Changes to a nanobody against a DUF1488 domain-containing protein from Caulobacter

Target sequence: MPKYAFRFDVGHRKFRALGTLVFRDDAEAIAAFAALDAEGMAAELWRPDRKRVLATKLANGTTIVVDQAKP

Starting nanobody, numbered sequentially along its chain like the target: EVQLQASGGGFVQPGGSLRLSCAASGSTFSSSEVGWFRQAPGKEREFVSAIGNDRSGRSYYADSVKGRFTISRDNSKNTVYLQMNSLRAEDTATYYCAPPASFFFMGDNKYWGQGTQVTVSS

Co-folded model of the target and the binder:
Amino acid sequence: MPKYAFRFDVGHRKFRALGTLVFRDDAEAIAAFAALDAEGMAAELWRPDRKRVLATKLANGTTIVVDQAKP
Amino acid sequence: EVQLQASGGGFVQPGGSLRLSCAASGSTFSSSEVGWFRQAPGKEREFVSAIGNDRSGRSYYADSVKGRFTISRDNSKNTVYLQMNSLRAEDTATYYCAPPASFFFMGDNKYWGQGTQVTVSS
């Protein structure tokens, strides 16, 4: 199963990971990330093996999925 | 304030099972995301699992426990459970429950409480 990280901006744009998480696929990881309560922190959904941010969460809780489908 | 109390630890043989409970006091349980963390002596506290704060009930797991541990929520009892199966010696730790996001700015033990000891040994 692919590995993911939820990374939180803990101040001054310094992001720290909650740990290494596993999801079945990107869609499941994005759904869990969208439901995440980041307590007013900005956050990122990171996929380490592809060095890609899949989604971001603004400090107000809004989740934006990063569309990387286009070549 | 939400106060979370972990319980249900014990001694168990490798391959065994335990179920931990995280009981919430306060009126905001159904709106609170709950996470499990653990700390072995001499090691840093690490994330184990978390469950969402609404009817979606979405859950997620650290790589080290995925497939062995299951988190669940019973809002009628204001309780989150961690079912731990296929336990290994490296699962030995004090287990705590707390909101997952607060992990990064709660260096003190005020959200961590007493915790519950899990010891996996022959």

All structures and binding effects here come from computation, not from measurement.

Mutant 1. Glu33Met, in CDR1 of the binder, is expected to hurt. In the starting design, Glu33 rests against target Leu36 and makes a hydrogen bond to the backbone of target Asp37. Methionine can offer packing but is a poor substitute in that bond, which may matter in this background. The mutant cannot be placed on the target with confidence, and the starting design remains the running best.

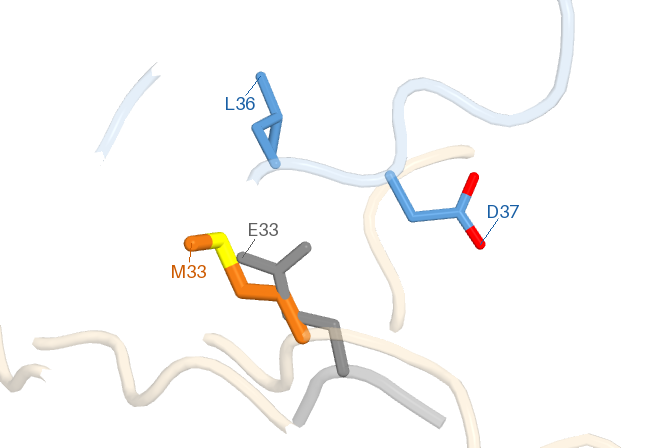
Glu33Met beside target Leu36 and Asp37, with the old side chain in gray, the new one in orange and the target's residues in blue. These views use one predicted model apiece and draw its polar contacts as dashes; a bond that most other predictions lack is treated as absent in the text.

Mutant 2. With Met106Ser in CDR3, the modelled interface deteriorates. Binder Met106 has no consistent contact with the target, and the serine version has no reliable pose, so contacts do not explain the result. Methionine may support the loop from within the nanobody in a way that a small polar side chain cannot.

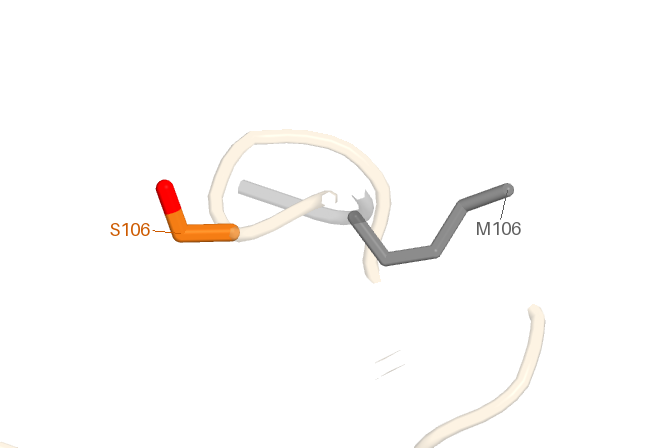
Met106Ser, overlaid on the earlier design's pose, with no target residue near enough to draw.

Mutant 3. Ala101Lys and Phe105Tyr, made together in CDR3, are expected to hurt. Binder Ala101 lies against target Ala38 and Glu39, and binder Phe105 against target Glu39 and Met41. Lysine might in principle pair with the nearby glutamate, and tyrosine keeps an aromatic ring, yet no dependable binding arrangement emerges. The harm cannot be assigned to either change alone.

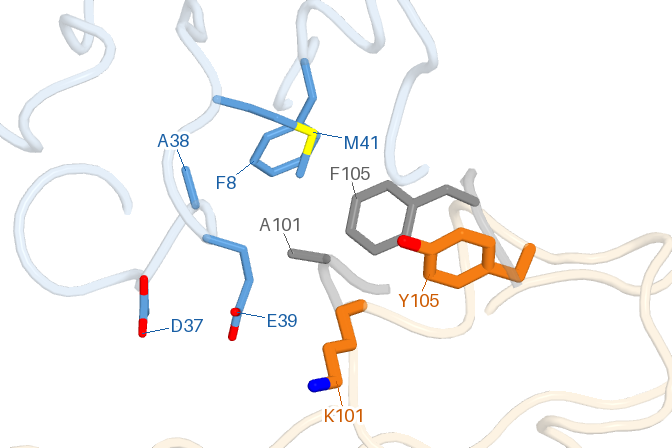
Ala101Lys and Phe105Tyr, with target Phe8, Asp37, Ala38, Glu39 and Met41.

Mutant 4. The modelled interface deteriorates with Pro99Tyr, near the start of CDR3. Binder Pro99 only grazes target Glu39, so there is little direct contact to lose, but the mutant's position on the target becomes uncertain. Proline restricts the backbone, and its role here may be to set the direction in which the loop leaves the framework.

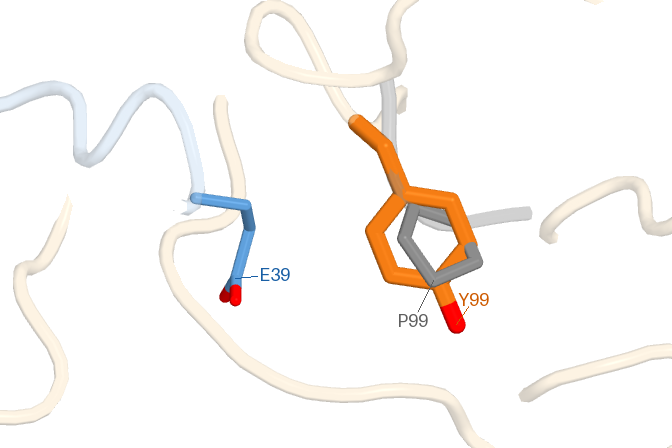
Pro99Tyr next to target Glu39.

Mutant 5. Asn53Phe, in CDR2, is expected to hurt. Binder Asn53 makes no lasting contact with the target, and the model gives no trustworthy placement for the phenylalanine version. A large nonpolar ring could crowd the interface or disturb CDR2, though the contacts cannot say which, if either, applies.

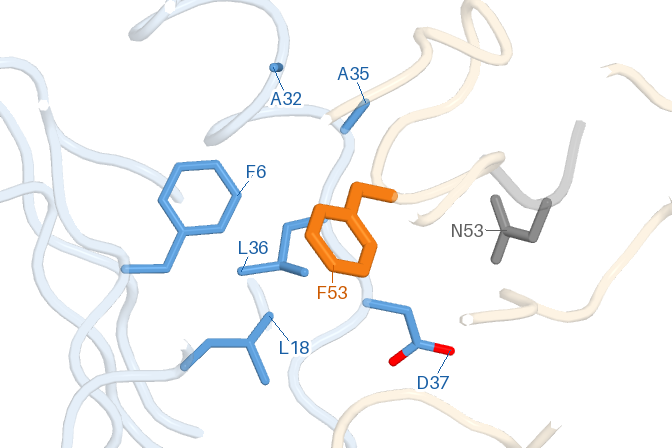
Asn53Phe, overlaid on the earlier design's pose, with target Phe6, Leu18, Ala32, Ala35, Leu36 and Asp37.

Mutant 6. Phe104Tyr adds a hydroxyl to a CDR3 ring, and the modelled interface deteriorates. Binder Phe104 sits on a largely nonpolar patch formed by target Phe8, Val10, Arg16, Ala17 and Leu18. With tyrosine, the pose is no longer well defined. The patch may fit phenylalanine closely, leaving neither room nor a hydrogen-bond partner for the extra polar group.

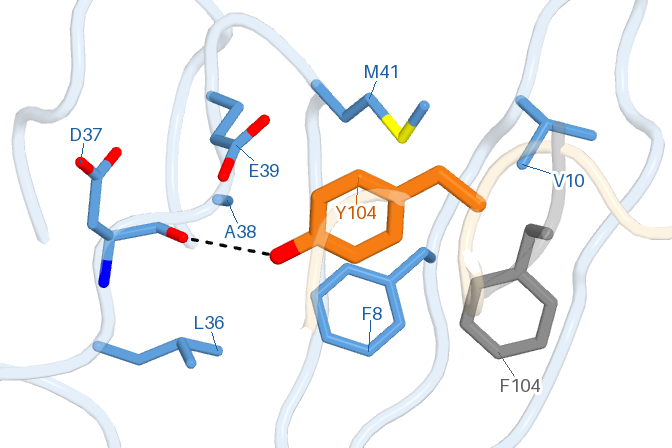
Phe104Tyr, with target Phe8, Val10, Met41 and the stretch from Leu36 to Glu39.

Mutant 7. Glu33Leu in CDR1 is expected to hurt. Leucine looks a natural neighbor for target Leu36, but it cannot reproduce the hydrogen bond from binder Glu33 to the backbone of target Asp37, and no convincing pose results. Together with mutant 1, this suggests that nonpolar packing alone does not make up for the glutamate in the starting design.

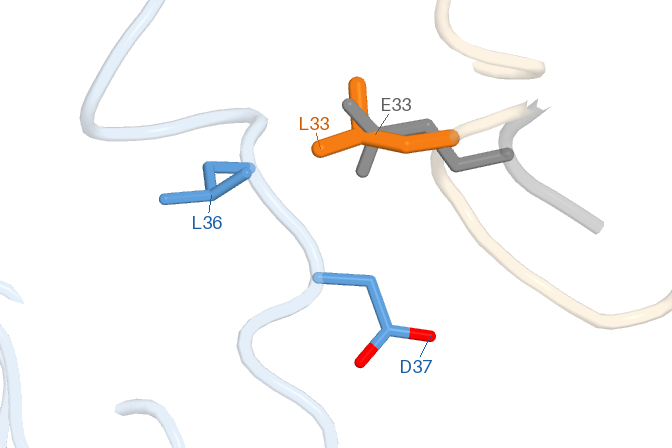
Glu33Leu, overlaid on the earlier design's pose, beside target Leu36 and Asp37.

Mutant 8. When Phe103Met and Phe105Trp are combined in CDR3, the modelled interface deteriorates. Binder Phe103 leans on target Leu18, while binder Phe105 covers target Glu39 and Met41. Both replacements are hydrophobic, but one trades a ring for a flexible chain and the other enlarges a ring. The mutant's docking is uncertain. Shape may matter as well as hydrophobicity, although the two effects cannot be separated.

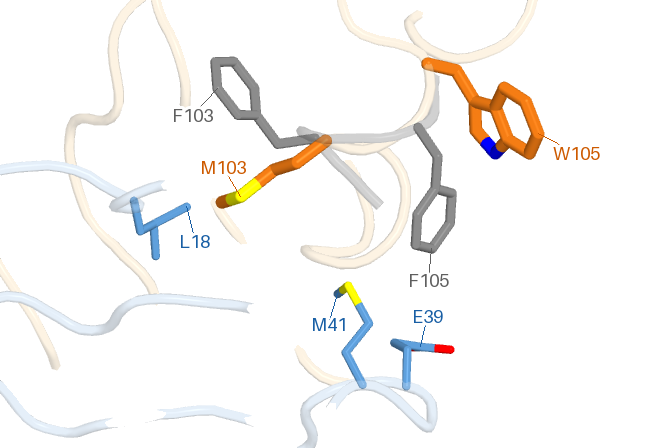
Phe103Met and Phe105Trp, overlaid on the earlier design's pose, with target Leu18, Glu39 and Met41.

Mutant 9. Phe104Leu in CDR3 is expected to hurt. Leucine keeps the position nonpolar but lacks the broad, flat face that binder Phe104 presents to the patch around target Phe8, Val10 and Leu18. The model does not settle on a pose. Since tyrosine also fares worse, this position seems to need both the shape and the nonpolar character of phenylalanine.

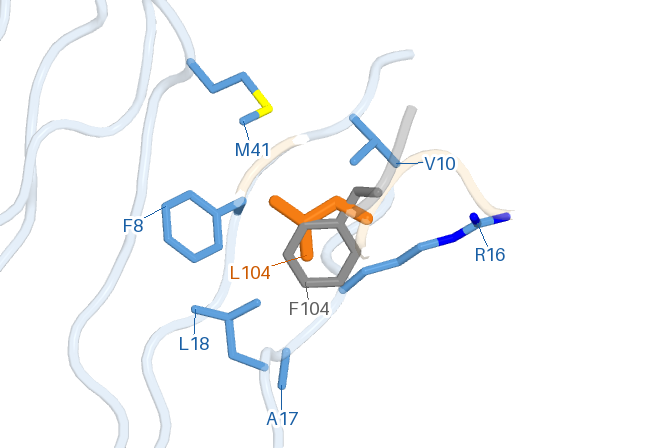
Phe104Leu, with target Phe8, Val10, Arg16, Ala17, Leu18 and Met41.

Mutant 10. The modelled interface deteriorates with Ala101Gly in CDR3. Glycine removes the methyl group of a binder residue that nestles against target Ala38 and Glu39, and it also frees the backbone. The mutant has no secure placement. Lost packing or a looser loop at this point could each account for that.

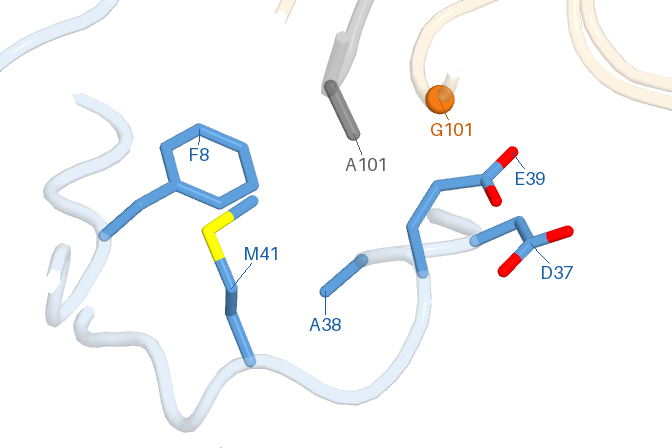
Ala101Gly, overlaid on the earlier design's pose, with target Phe8, Asp37, Ala38, Glu39 and Met41.

Mutant 11. Phe105Gly, also in CDR3, is expected to hurt. It deletes the binder ring that lies on target Glu39 and Met41, and the predicted pose becomes unreliable. Aromatic rings pack well against methionine, so the lost surface is a plausible cause, perhaps compounded by glycine's flexibility. The starting design is still the running best.

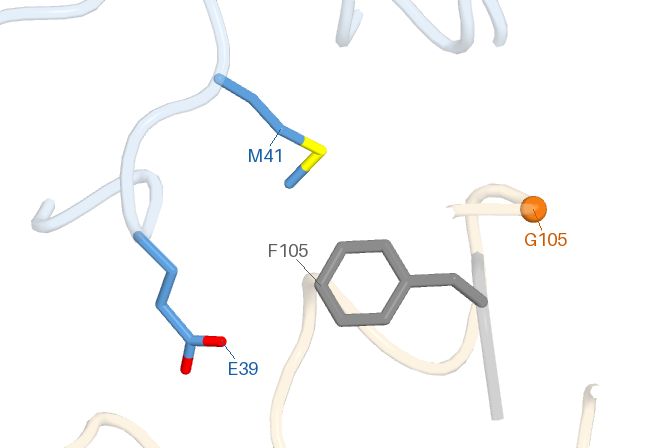
Phe105Gly near target Glu39 and Met41.

Mutant 12. With Glu33Met in CDR1 and Ser102Arg in CDR3, the modelled interface improves. Binder Met33 keeps the contact with target Leu36 but gives up the hydrogen bond to target Asp37. Like the serine before it, binder Arg102 has no stable contact in this model. The framework contacts shift: binder Tyr60 now packs against target Ala32 and forms hydrogen bonds to the backbones of target Ala32 and Leu36. It leaves target Phe23, while binder Phe47 leaves target Leu21 and binder Tyr61 loses its backbone hydrogen bond with target Val22. Because Glu33Met alone is expected to hurt, the gain appears to depend on Arg102, by itself or together with Met33, though its contacts do not show how. Both changes carry forward into the new running best.

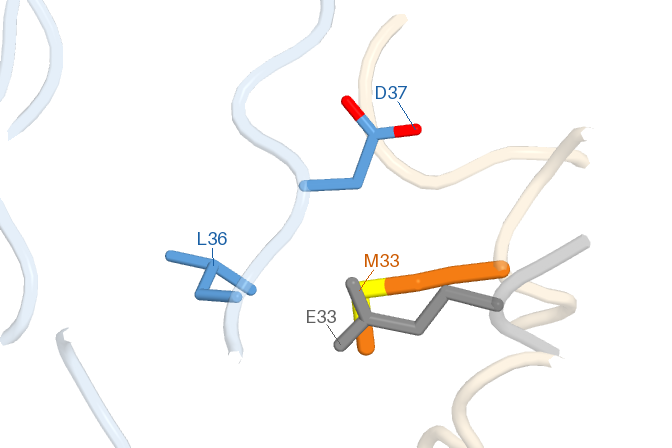
Glu33Met beside target Leu36 and Asp37.

Mutant 13. Pro99Lys in CDR3 is expected to hurt badly. Binder Pro99 makes only glancing contact with target Glu39, and although lysine brings the opposite charge to that glutamate, the complex cannot be modelled with confidence. Two very different replacements have now fared worse here, which fits the idea that proline holds the base of the loop in a useful shape. The running best stays mutant 12.

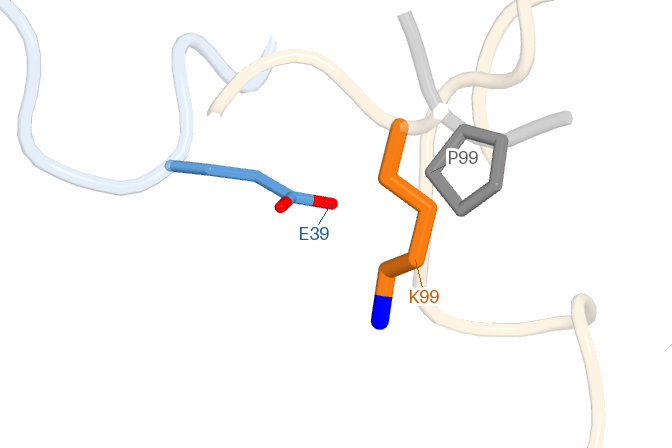
Pro99Lys next to target Glu39.

Mutant 14. Ala101Leu enlarges a CDR3 side chain, and the modelled interface improves. In the running best, binder Ala101 packs against target Glu39. Leucine reaches more widely, brushing target Phe8, Leu18, Asp37 and Glu39 without pressing firmly on any of them. It may fill a partly nonpolar space that alanine leaves open, which would agree with the poorer result for glycine, but such light contacts are only a partial explanation. Leu101 joins the running best.

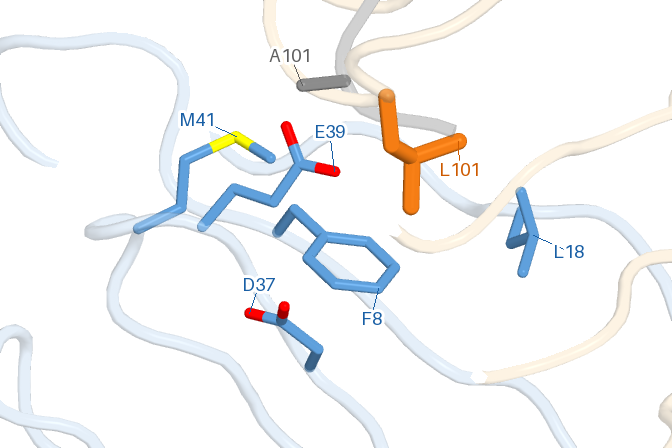
Ala101Leu among target Phe8, Leu18, Asp37, Glu39 and Met41.

Mutant 15. Arg58Ile in CDR2 and Arg102Lys in CDR3 are together expected to hurt. Binder Ile58 packs on target Ala32, as the arginine does. In the running best, the backbone of binder Arg102 now makes a hydrogen bond to target Glu39, whereas Lys102 only rests against that residue. In the framework, binder Lys66 also loses its hydrogen bond to the backbone of target Val22. These lost bonds may explain the decline, but neither change is tested alone. Both arginines stay.

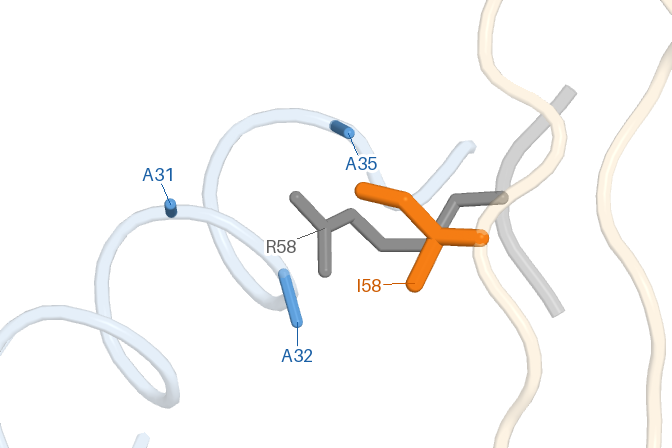
Arg58Ile facing target Ala31, Ala32 and Ala35.

Mutant 16. Phe103Lys in CDR3 leaves the modelled interface about as good as before. Binder Phe103 touches target Leu18 in the starting design but has no regular contact in the running best, and lysine makes none either. The position probably now faces solvent, which would explain why it accepts a charge in place of a ring. The change is not carried forward.

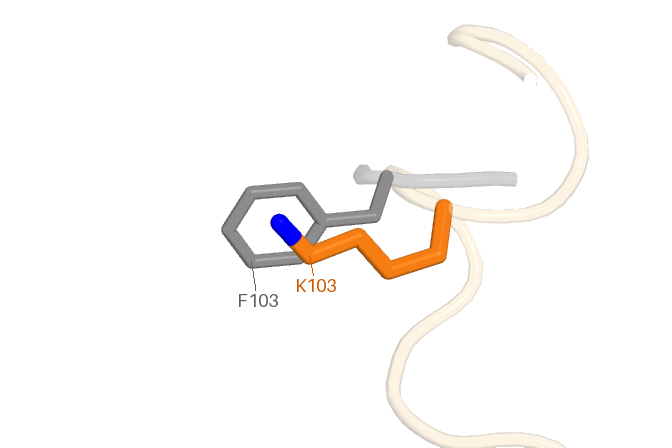
Phe103Lys, with no target residue close enough to appear.

Mutant 17. With Pro100Gly in CDR3, the modelled interface improves greatly. Proline and glycine alike only skim target Glu39, and elsewhere binder Lys66 stops packing on target Val22, so the contacts do not account for the gain. Glycine allows backbone angles that proline forbids, and may let the following residues settle more comfortably on the target. Gly100 is kept in the running best.

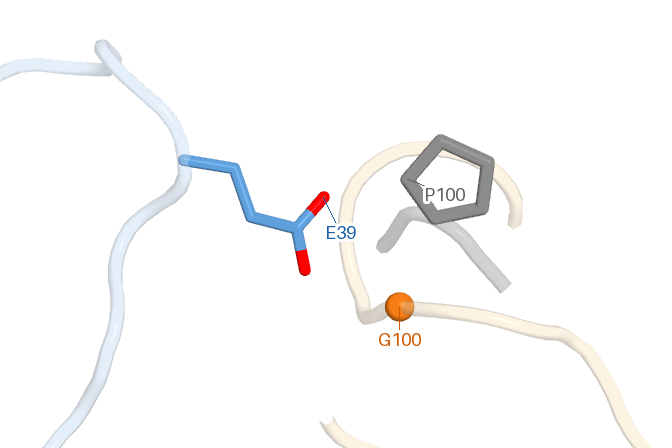
Pro100Gly next to target Glu39.

The best design overall is mutant 17, which carries Glu33Met, Pro100Gly, Ala101Leu and Ser102Arg. Its modelled interface is far better than that of the starting design and is predicted with confidence.

Final sequence: EVQLQASGGGFVQPGGSLRLSCAASGSTFSSSMVGWFRQAPGKEREFVSAIGNDRSGRSYYADSVKGRFTISRDNSKNTVYLQMNSLRAEDTATYYCAPGLRFFFMGDNKYWGQGTQVTVSS

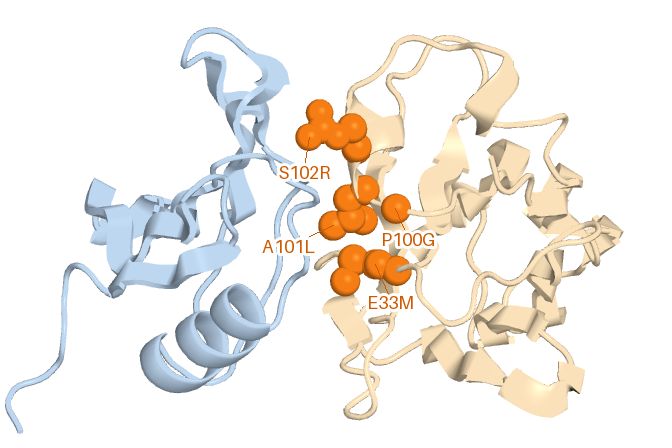
The whole final complex, with the target in pale blue, the binder in pale orange and the side chains that differ from the start as orange spheres.

The predictions favor a binder that lays phenylalanine over the target's strand residues Phe8, Val10, Arg16 and Ala17 and the adjoining Leu18. Binder Phe104 does this at the start. In the final model, binder Phe105 covers that patch along with target Met41, while binder Phe104 and Phe47 rest on target Leu18. Both CDR3 rings are best kept, since every mutant that alters either is expected to hurt.

Target Glu39 is the polar anchor for CDR3. It takes hydrogen bonds from the backbones of binder Leu101 and Arg102, and the Arg102 side chain bonds to its backbone and lies along target Met41. The predictions favor proline at binder position 99, glycine at 100, a medium-sized nonpolar side chain such as leucine at 101 and arginine at 102. Position 103 tolerates lysine in the improved loop.

The framework supplies much of the remaining modelled interface, although its residues are not varied here. Binder Tyr60 packs on target Phe6, Leu21, Ala32 and Leu36 and bonds to the backbones of the last two, a role suited to a ring with a hydroxyl. Binder Asp63 forms a salt bridge with target Lys3 and a backbone hydrogen bond with target Thr20, and binder Lys66 bonds to the backbone of target Val22. From CDR1 and CDR2, binder Met33 and Arg58 meet target Leu36 and Ala32, respectively.

The predictions argue against replacing binder Pro99, shrinking positions 101, 105 or 106 to very small residues, and putting a bulky ring at 53. A nonpolar residue at binder position 33 is disfavored as a lone change, and methionine there is favored only in designs that also carry Arg102.